Scientist: An isoleucine on a helix of the bacterial isochorismatase EntB meets both helices of this minibinder. The target sequence is: MSKNNLHKIKKEECALIIIDMQNDFIREGAPIECPGGRDIIPNIQKAKRWAKENDIPVFYTQEMHRFQKVDYGLELERDEPQHCLEGTEGVEIIEELKPEDDDYVIIKRRYSGYYLTDLEVLMRSFNKKALILTGAATNVCVYATALDAVQRDVKSVVLSDGVAGTSIELHEAFLKNIDYVIGDVVTVDELIKELN

The starting binder is: SELEEQLREVRQLRYQVEEDSSELQKQLRAFRRNNPNPPNFEEVVAEYKSKLREAFAQYMAYRRQELELERELEEERRRQ

Predicted complex (target, then binder):
């Protein structure tokens, strides 16, 4: 079976993005806990180590709402509690994936890593044409970021074992949708093997 | 073939975990909606969340096995 288009992507064109791996989404018992959020951590760590070894820049998104609470979105109208509030433990990126000094942290107020952020500036400044996506959630922030990337002619590579959905059903459905026309869906091991 | 049978079996296990997880999520949503303040609300929610975590771990294990079997089957077919 033809699997993917990784052969058309060079390592020097890539950036790795770690999306919303924050206490409010990942901690056991967190208010917006992603069911598989902890299970993907080792695979994200593997992808990050590989990226560092290959001089691939590492970006993080951190969903953060101001302490004045004036910039929450419509999700609060859909039974989601307030989350990722500036100054709380919940907004912090998990210790297992703590950003390093040479990593770039992108604050966002909505779902897509591109929406009203400087991600586009970073990608252009680093002259990157492909984005390797990890984190949470497959069917929300990861999907939205991948869609925004492809609309900018930035190739998307989503790590199927490095992302977690809000449910298994949605995780599977959105990985299929991404694979259809948005980007490539591969495992961490497939990424490492095929780009090396 | 034996690889095709093994792949079918692993896929069925994955589908079952998906269905079970979907049912658990429906039950949790219904519980929260219908029981805003029961005596053991936090304990019941934690139990559902624990089961959902286990389901996702199972799903990932089956998905990994499935992908490996698909790779092995592809290699077998190329050797023909």
């Amino acid at each position: 079976m033809s699997k993917n288009n990784l052969h058309k992507i060079k390592k020097e064109e890539c950036a790795l993005i770690i999306i919303d791996m924050q206490n409010d989404f990942i901690r056991e018992g967190a208010p917006i806990e992603c069911p598989g959020g902890r299970d993907i951590i080792p695979n994200i760590q593997k992808a990050k180590r590989w990226a560092k070894e290959n001089d691939i820049p590492v970006f993080y998104t951190q969903e953060m709402h101001r302490f004045q609470k004036v910039d929450y979105g419509l999700e609060l109208e859909r039974d989601e509690p307030q989350h990722c509030l500036e100054g709380t433990e919940g907004v912090e990126i998990i210790e297992e994936l703590k950003p390093e000094d040479d990593d770039y942290v992108i604050i966002k107020r909505r779902y897509s890593g591109y929406y009203l952020t400087d991600l586009e500036v970073l990608m252009r400044s680093f002259n990157k044409k492909a984005l390797i996506l990890t984190g949470a959630a497959t069917n929300v922030c990861v999907y939205a970021t991948a869609l925004d990337a492809v609309q900018r002619d930035v190739k998307s590579v989503v790590l199927s074992d490095g992302v977690a959905g809000t449910s298994i059903e949605l995780h599977e459905a959105f990985l299929k949708n991404i694979d259809y026309v948005i980007g490539d869906v591969v495992t961490v091991d497939e990424l490492i093997k095929e780009l090396n | 073939s034996e690889l095709e049978e093994q792949l079918r079996e692993v896929r069925q296990l994955r589908y079952q975990v998906e269905e079970d997880s979907s049912e658990l999520q429906k039950q949790l949503r219904a519980f929260r909606r219908n029981n805003p303040n029961p005596p053991n609300f936090e304990e019941v929610v934690a139990e559902y969340k624990s089961k959902l975590r286990e389901a996702f771990a199972q799903y990932m294990a089956y998905r990994r096995q499935e992908l490996e079997l698909e790779r092995e089957l592809e290699e077998e077919r190329r050797r023909q």

What surrounds that isoleucine?

Colleague: The structures and binding outcomes here are predictions, with no measured affinities behind them. Target I168 contacts binder E18 and S21 on the first helix, and F56 and Y59 on the second. Binder R63 and R53 form salt bridges, with target E172 and with E28 and E33 respectively. Each design is compared with the parent, the best so far.

Scientist: What does F56W do?

Colleague: Predicted affinity rises. The phenylalanine rests against target P35, G36, A164 and I168. Tryptophan keeps these and reaches D39, G165, S167 and H171, while binder Y59 gains a hydrogen bond to H171. The larger ring probably fills space beside the target's small residues. This design becomes the parent.

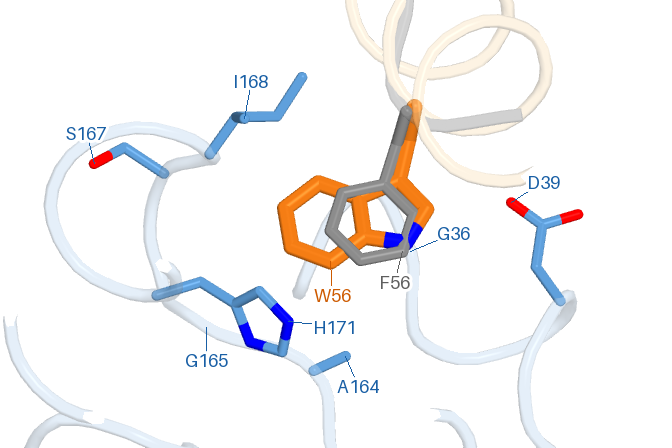
F56W near target G36, A164, I168 and H171, with the old side chain gray, the new one orange and target residues blue. Throughout, dashed lines are the polar contacts of just the one model drawn; the text counts only contacts that most of the models share.

Scientist: And V17A+Y59H?

Colleague: The pair is predicted to be very damaging, and no reliable pose emerges. Binder V17 only grazes target I168, whereas Y59 lies against I168, H171 and E172 and hydrogen-bonds to the latter two. Losing tyrosine is the likelier cause, though the replacements are not separated.

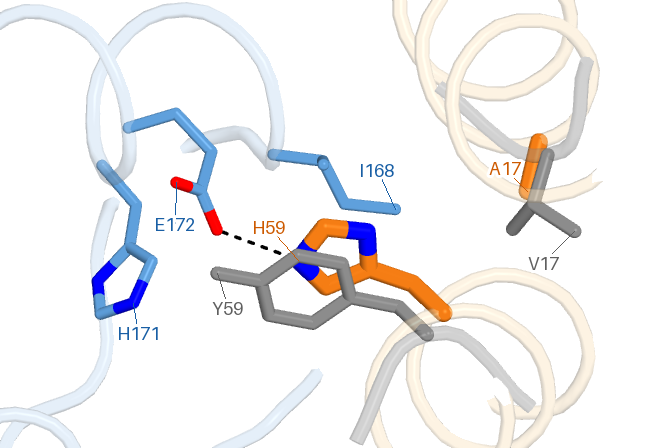
V17A+Y59H with target I168, H171 and E172.

Scientist: How does E18V fare?

Colleague: It is predicted to be tolerated, without gain. Valine keeps the contact with target I168, adds E169 and removes a negative charge near E172. However, binder R63 loses its salt bridge, Y59 its bond to H171 and W56 its contact with D39, so the changes may cancel. The parent stays.

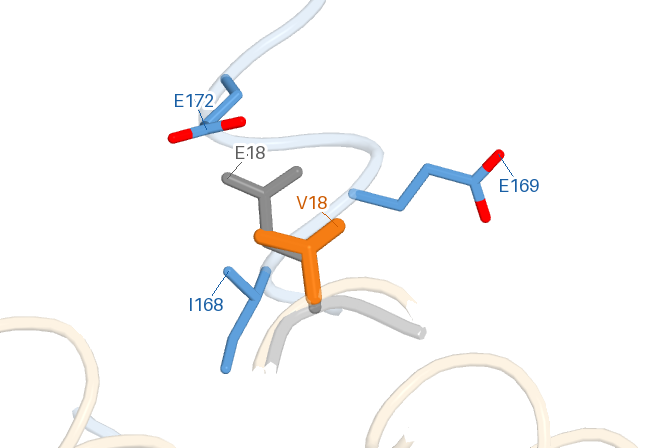
E18V with target I168, E169 and E172.

Scientist: What about R63H+E74A?

Colleague: The predicted effect is strongly negative. Histidine, shorter and mostly uncharged, gives up arginine's salt bridge to target E172 and only brushes S160. Alanine drops a hydrogen bond to the backbone of target M1. This design alone cannot apportion the blame.

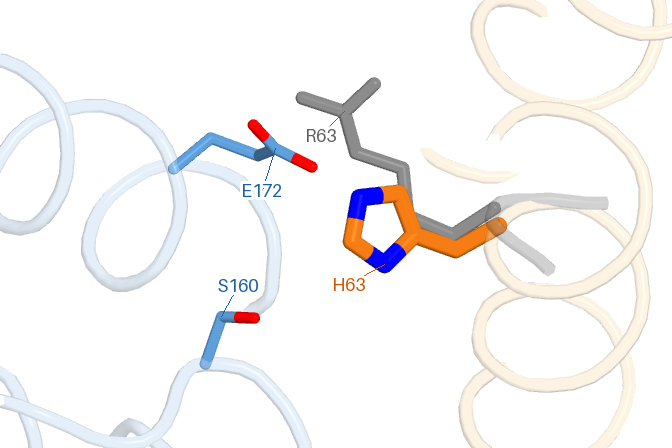
R63H with target S160 and E172.

Scientist: And Y59R?

Colleague: Predicted affinity falls sharply, and the binder cannot be placed with confidence. A positive charge might seem suited to target E172, but arginine probably cannot reproduce the way tyrosine's ring covers I168 and H171 while its hydroxyl makes hydrogen bonds.

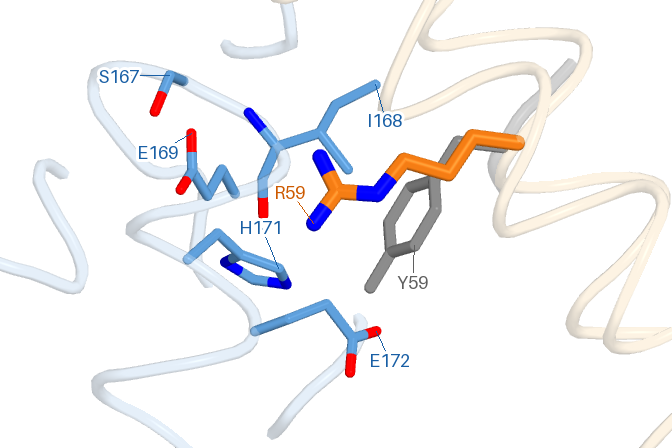
Y59R, laid onto the parent's pose, with target I168, H171 and E172.

Scientist: What happens with S22T?

Colleague: Predicted affinity is essentially unchanged. Both side chains offer a hydroxyl that hydrogen-bonds to target E169. Binder Q25 adds a contact with target S167, to no evident benefit, and serine is kept.

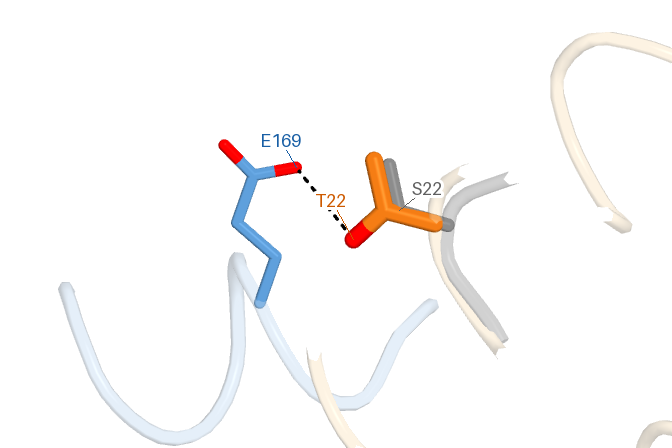
S22T with target E169.

Scientist: And E74T?

Colleague: It is predicted to be tolerated, though no improvement. Threonine loses glutamate's hydrogen bond to the backbone of target M1 and finds no lasting partner. That bond, at the tip of the target chain, seems to contribute little.

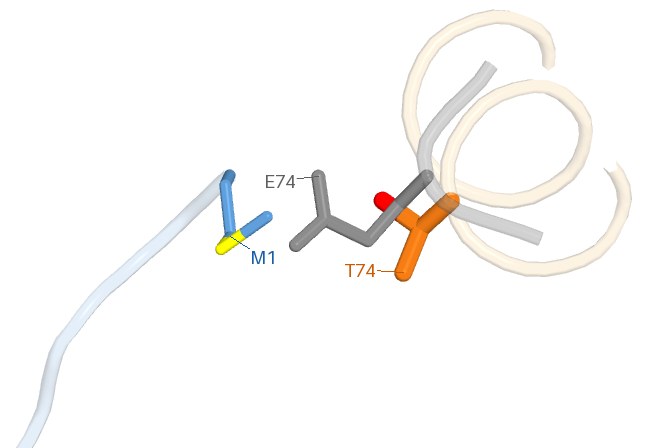
E74T with target M1.

Scientist: How about R63K+E74R?

Colleague: The predicted effect is neutral. Lysine preserves the salt bridge to target E172, suggesting that either long, positive side chain can serve. Binder R74 gives up the bond to target M1 and just skims K3. Neither replacement is carried forward.

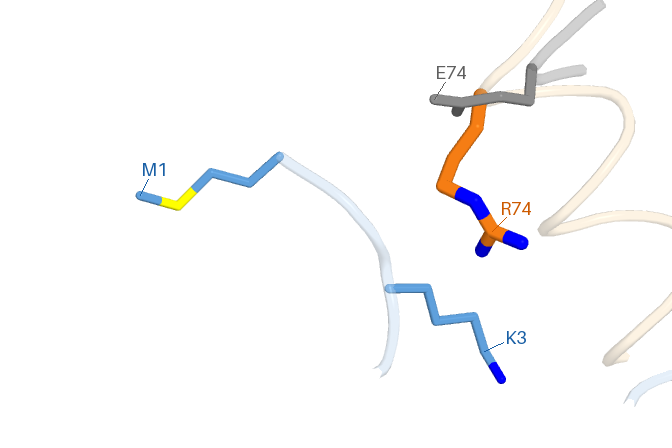
E74R with target M1 and K3.

Scientist: And E74A alone?

Colleague: Predicted affinity holds steady. The bond to target M1 goes, as does binder Y59's bond to target H171, so neither looks essential. This also points to histidine as the cause of the loss with R63H+E74A.

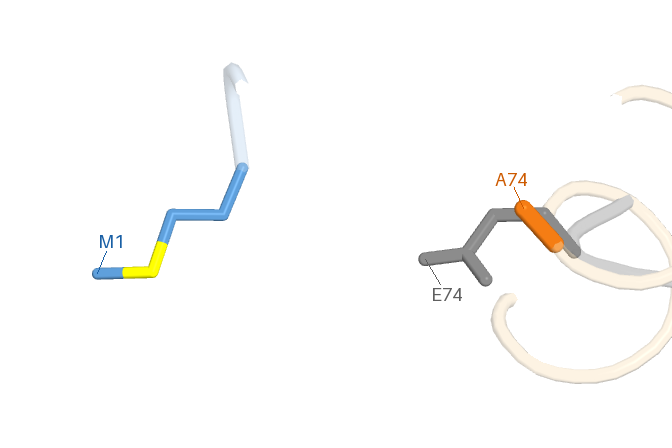
E74A with target M1.

Scientist: What does E18L+Y59L do?

Colleague: It is predicted to be severely damaging, leaving no trustworthy pose. Both original residues contact target I168, and leucine lacks tyrosine's flat ring and its hydroxyl for E172. The other designs that replace Y59 make it the main suspect, although E18L may contribute.

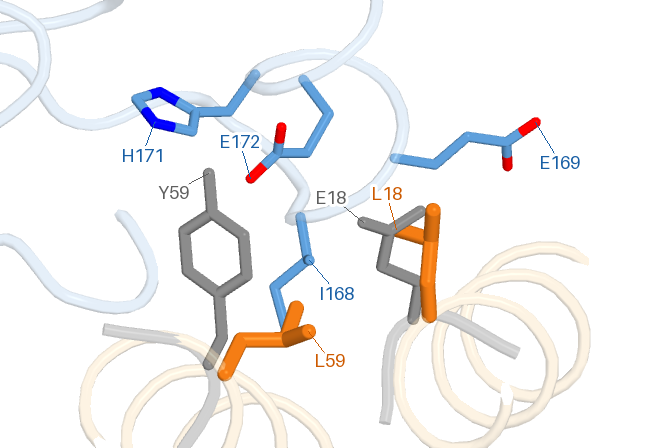
E18L+Y59L with target I168, E169, H171 and E172.

Scientist: And E18I+A55S?

Colleague: Together they are predicted to be tolerated, with no advantage. Isoleucine extends the contact from target I168 to E169 and E172, but binder R63's salt bridge and Y59's bond to H171 disappear, perhaps offsetting that. Serine, like alanine, hardly reaches I168. The parent is retained.

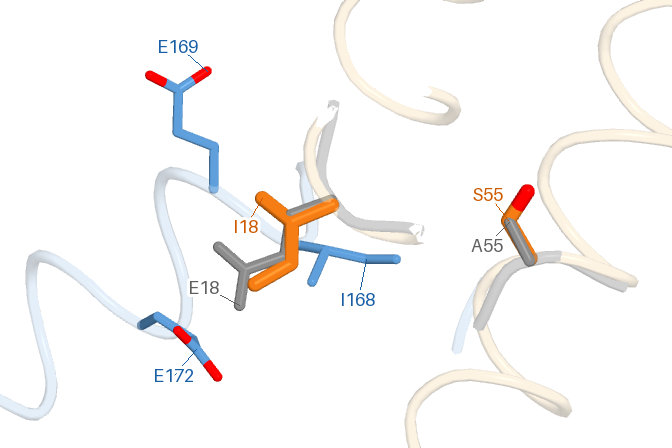
E18I+A55S with target I168, E169 and E172.

Scientist: What about R63A?

Colleague: Predicted affinity falls. Alanine cannot bridge to target E172 and makes no stable contact. The missing charge is a plausible cause, though E18V and E18I+A55S lose that bridge without penalty, perhaps because they also remove a nearby negative charge. The contacts do not explain why histidine fares worse than alanine.

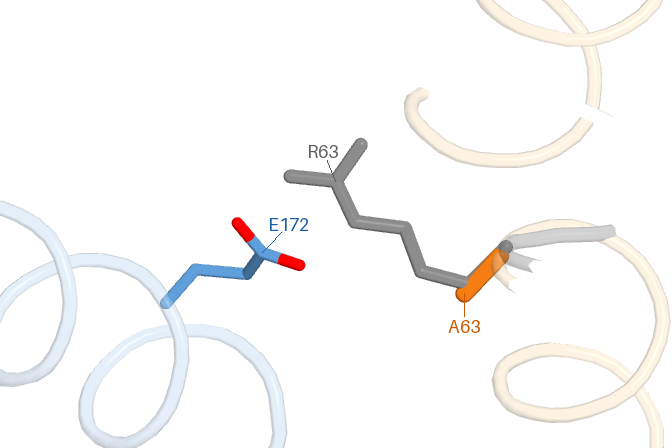
R63A with target E172.

Scientist: And R63E?

Colleague: The predicted effect is heavily negative, with no dependable pose. Glutamate puts a negative charge where arginine pairs with target E172, probably turning attraction into repulsion.

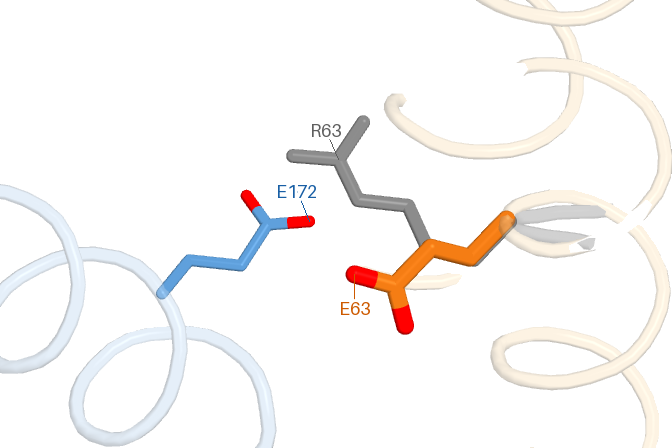
R63E with target E172.

Scientist: How does E18D compare?

Colleague: Predicted affinity drops steeply. The shorter aspartate keeps the charge but scarcely reaches target I168. Binder R14 also loses a salt bridge to target E172, and Y59 its bond to H171. Since valine and isoleucine are tolerated, position 18 seems to need nonpolar contact with I168, which glutamate's extra methylene can supply.

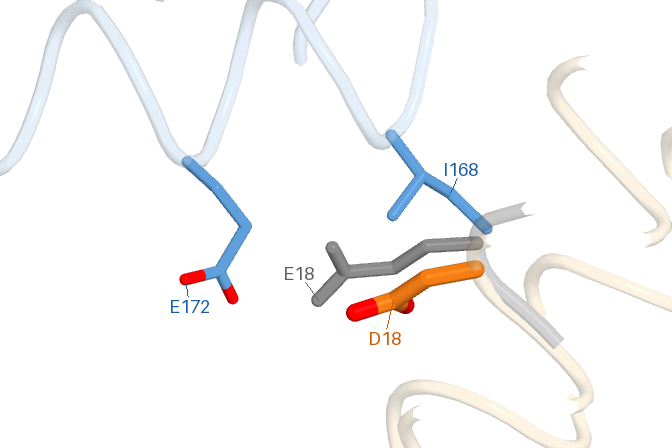
E18D with target I168 and E172.

Scientist: And R14Y?

Colleague: It is predicted to be damaging. Tyrosine forfeits arginine's salt bridge to target E172 and makes no consistent contact. New contacts, from binder E18 to target E169 and binder L67 to target T187, apparently do not compensate. E172 seems to favor positive partners on both binder helices.

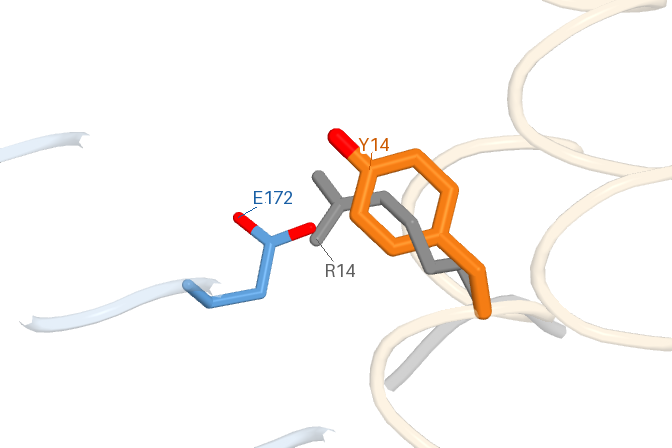
R14Y with target E172.

Scientist: What does K49M+M60F do?

Colleague: The pair is predicted to be advantageous. Lysine only brushes target A30 and E33, whereas methionine settles against E33 and P35. Phenylalanine meets target D39 and I40, as the methionine it replaces does. Binder R53 gains contact with P35 and Q25 with S167, while W56 loses D39. Better nonpolar coverage may explain the gain, but neither replacement can be credited alone. Both are kept.

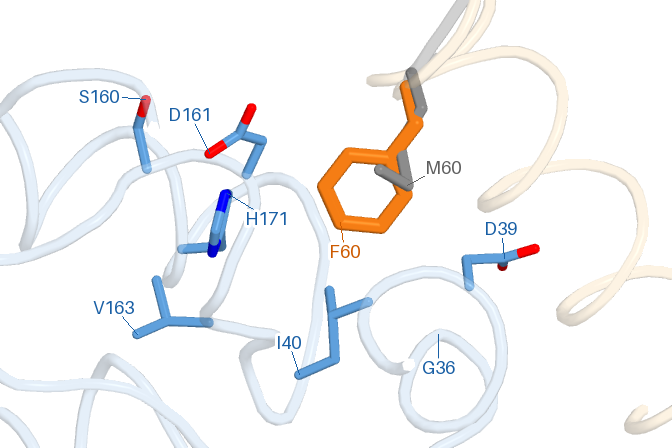
M60F with target G36, D39, I40 and D161.

Scientist: Which design is best overall?

Colleague: The one carrying K49M+F56W+M60F, with a confidently modelled interface and predicted binding far better than the start. Its sequence is: SELEEQLREVRQLRYQVEEDSSELQKQLRAFRRNNPNPPNFEEVVAEYMSKLREAWAQYFAYRRQELELERELEEERRRQ

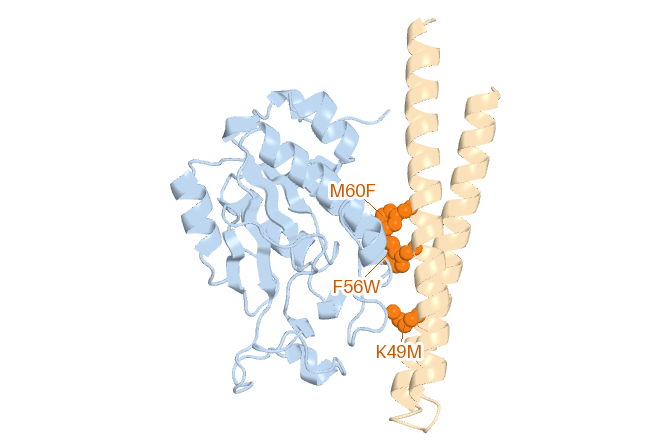
The final complex, with the target pale blue, the binder pale orange and side chains that differ from the start as orange spheres.

Scientist: So what does this target want from a binder?

Colleague: The predictions favor an aromatic center: tryptophan at binder position 56, spanning target P35 to H171, and tyrosine at 59, against I168, H171 and E172. Around it they favor long, positive side chains at 14 and 63 for target E172, and enough nonpolar surface at 18 to meet I168. Methionine at 49 and phenylalanine at 60 are favored as a pair, covering target P35 and I40.

Binder S22, Q25 and R53 supply polar contacts whose importance is untested, while position 74 is permissive. The predictions argue against replacing Y59, putting aspartate at 18, or removing the positive charge at 14 or 63, especially by putting histidine or glutamate at 63.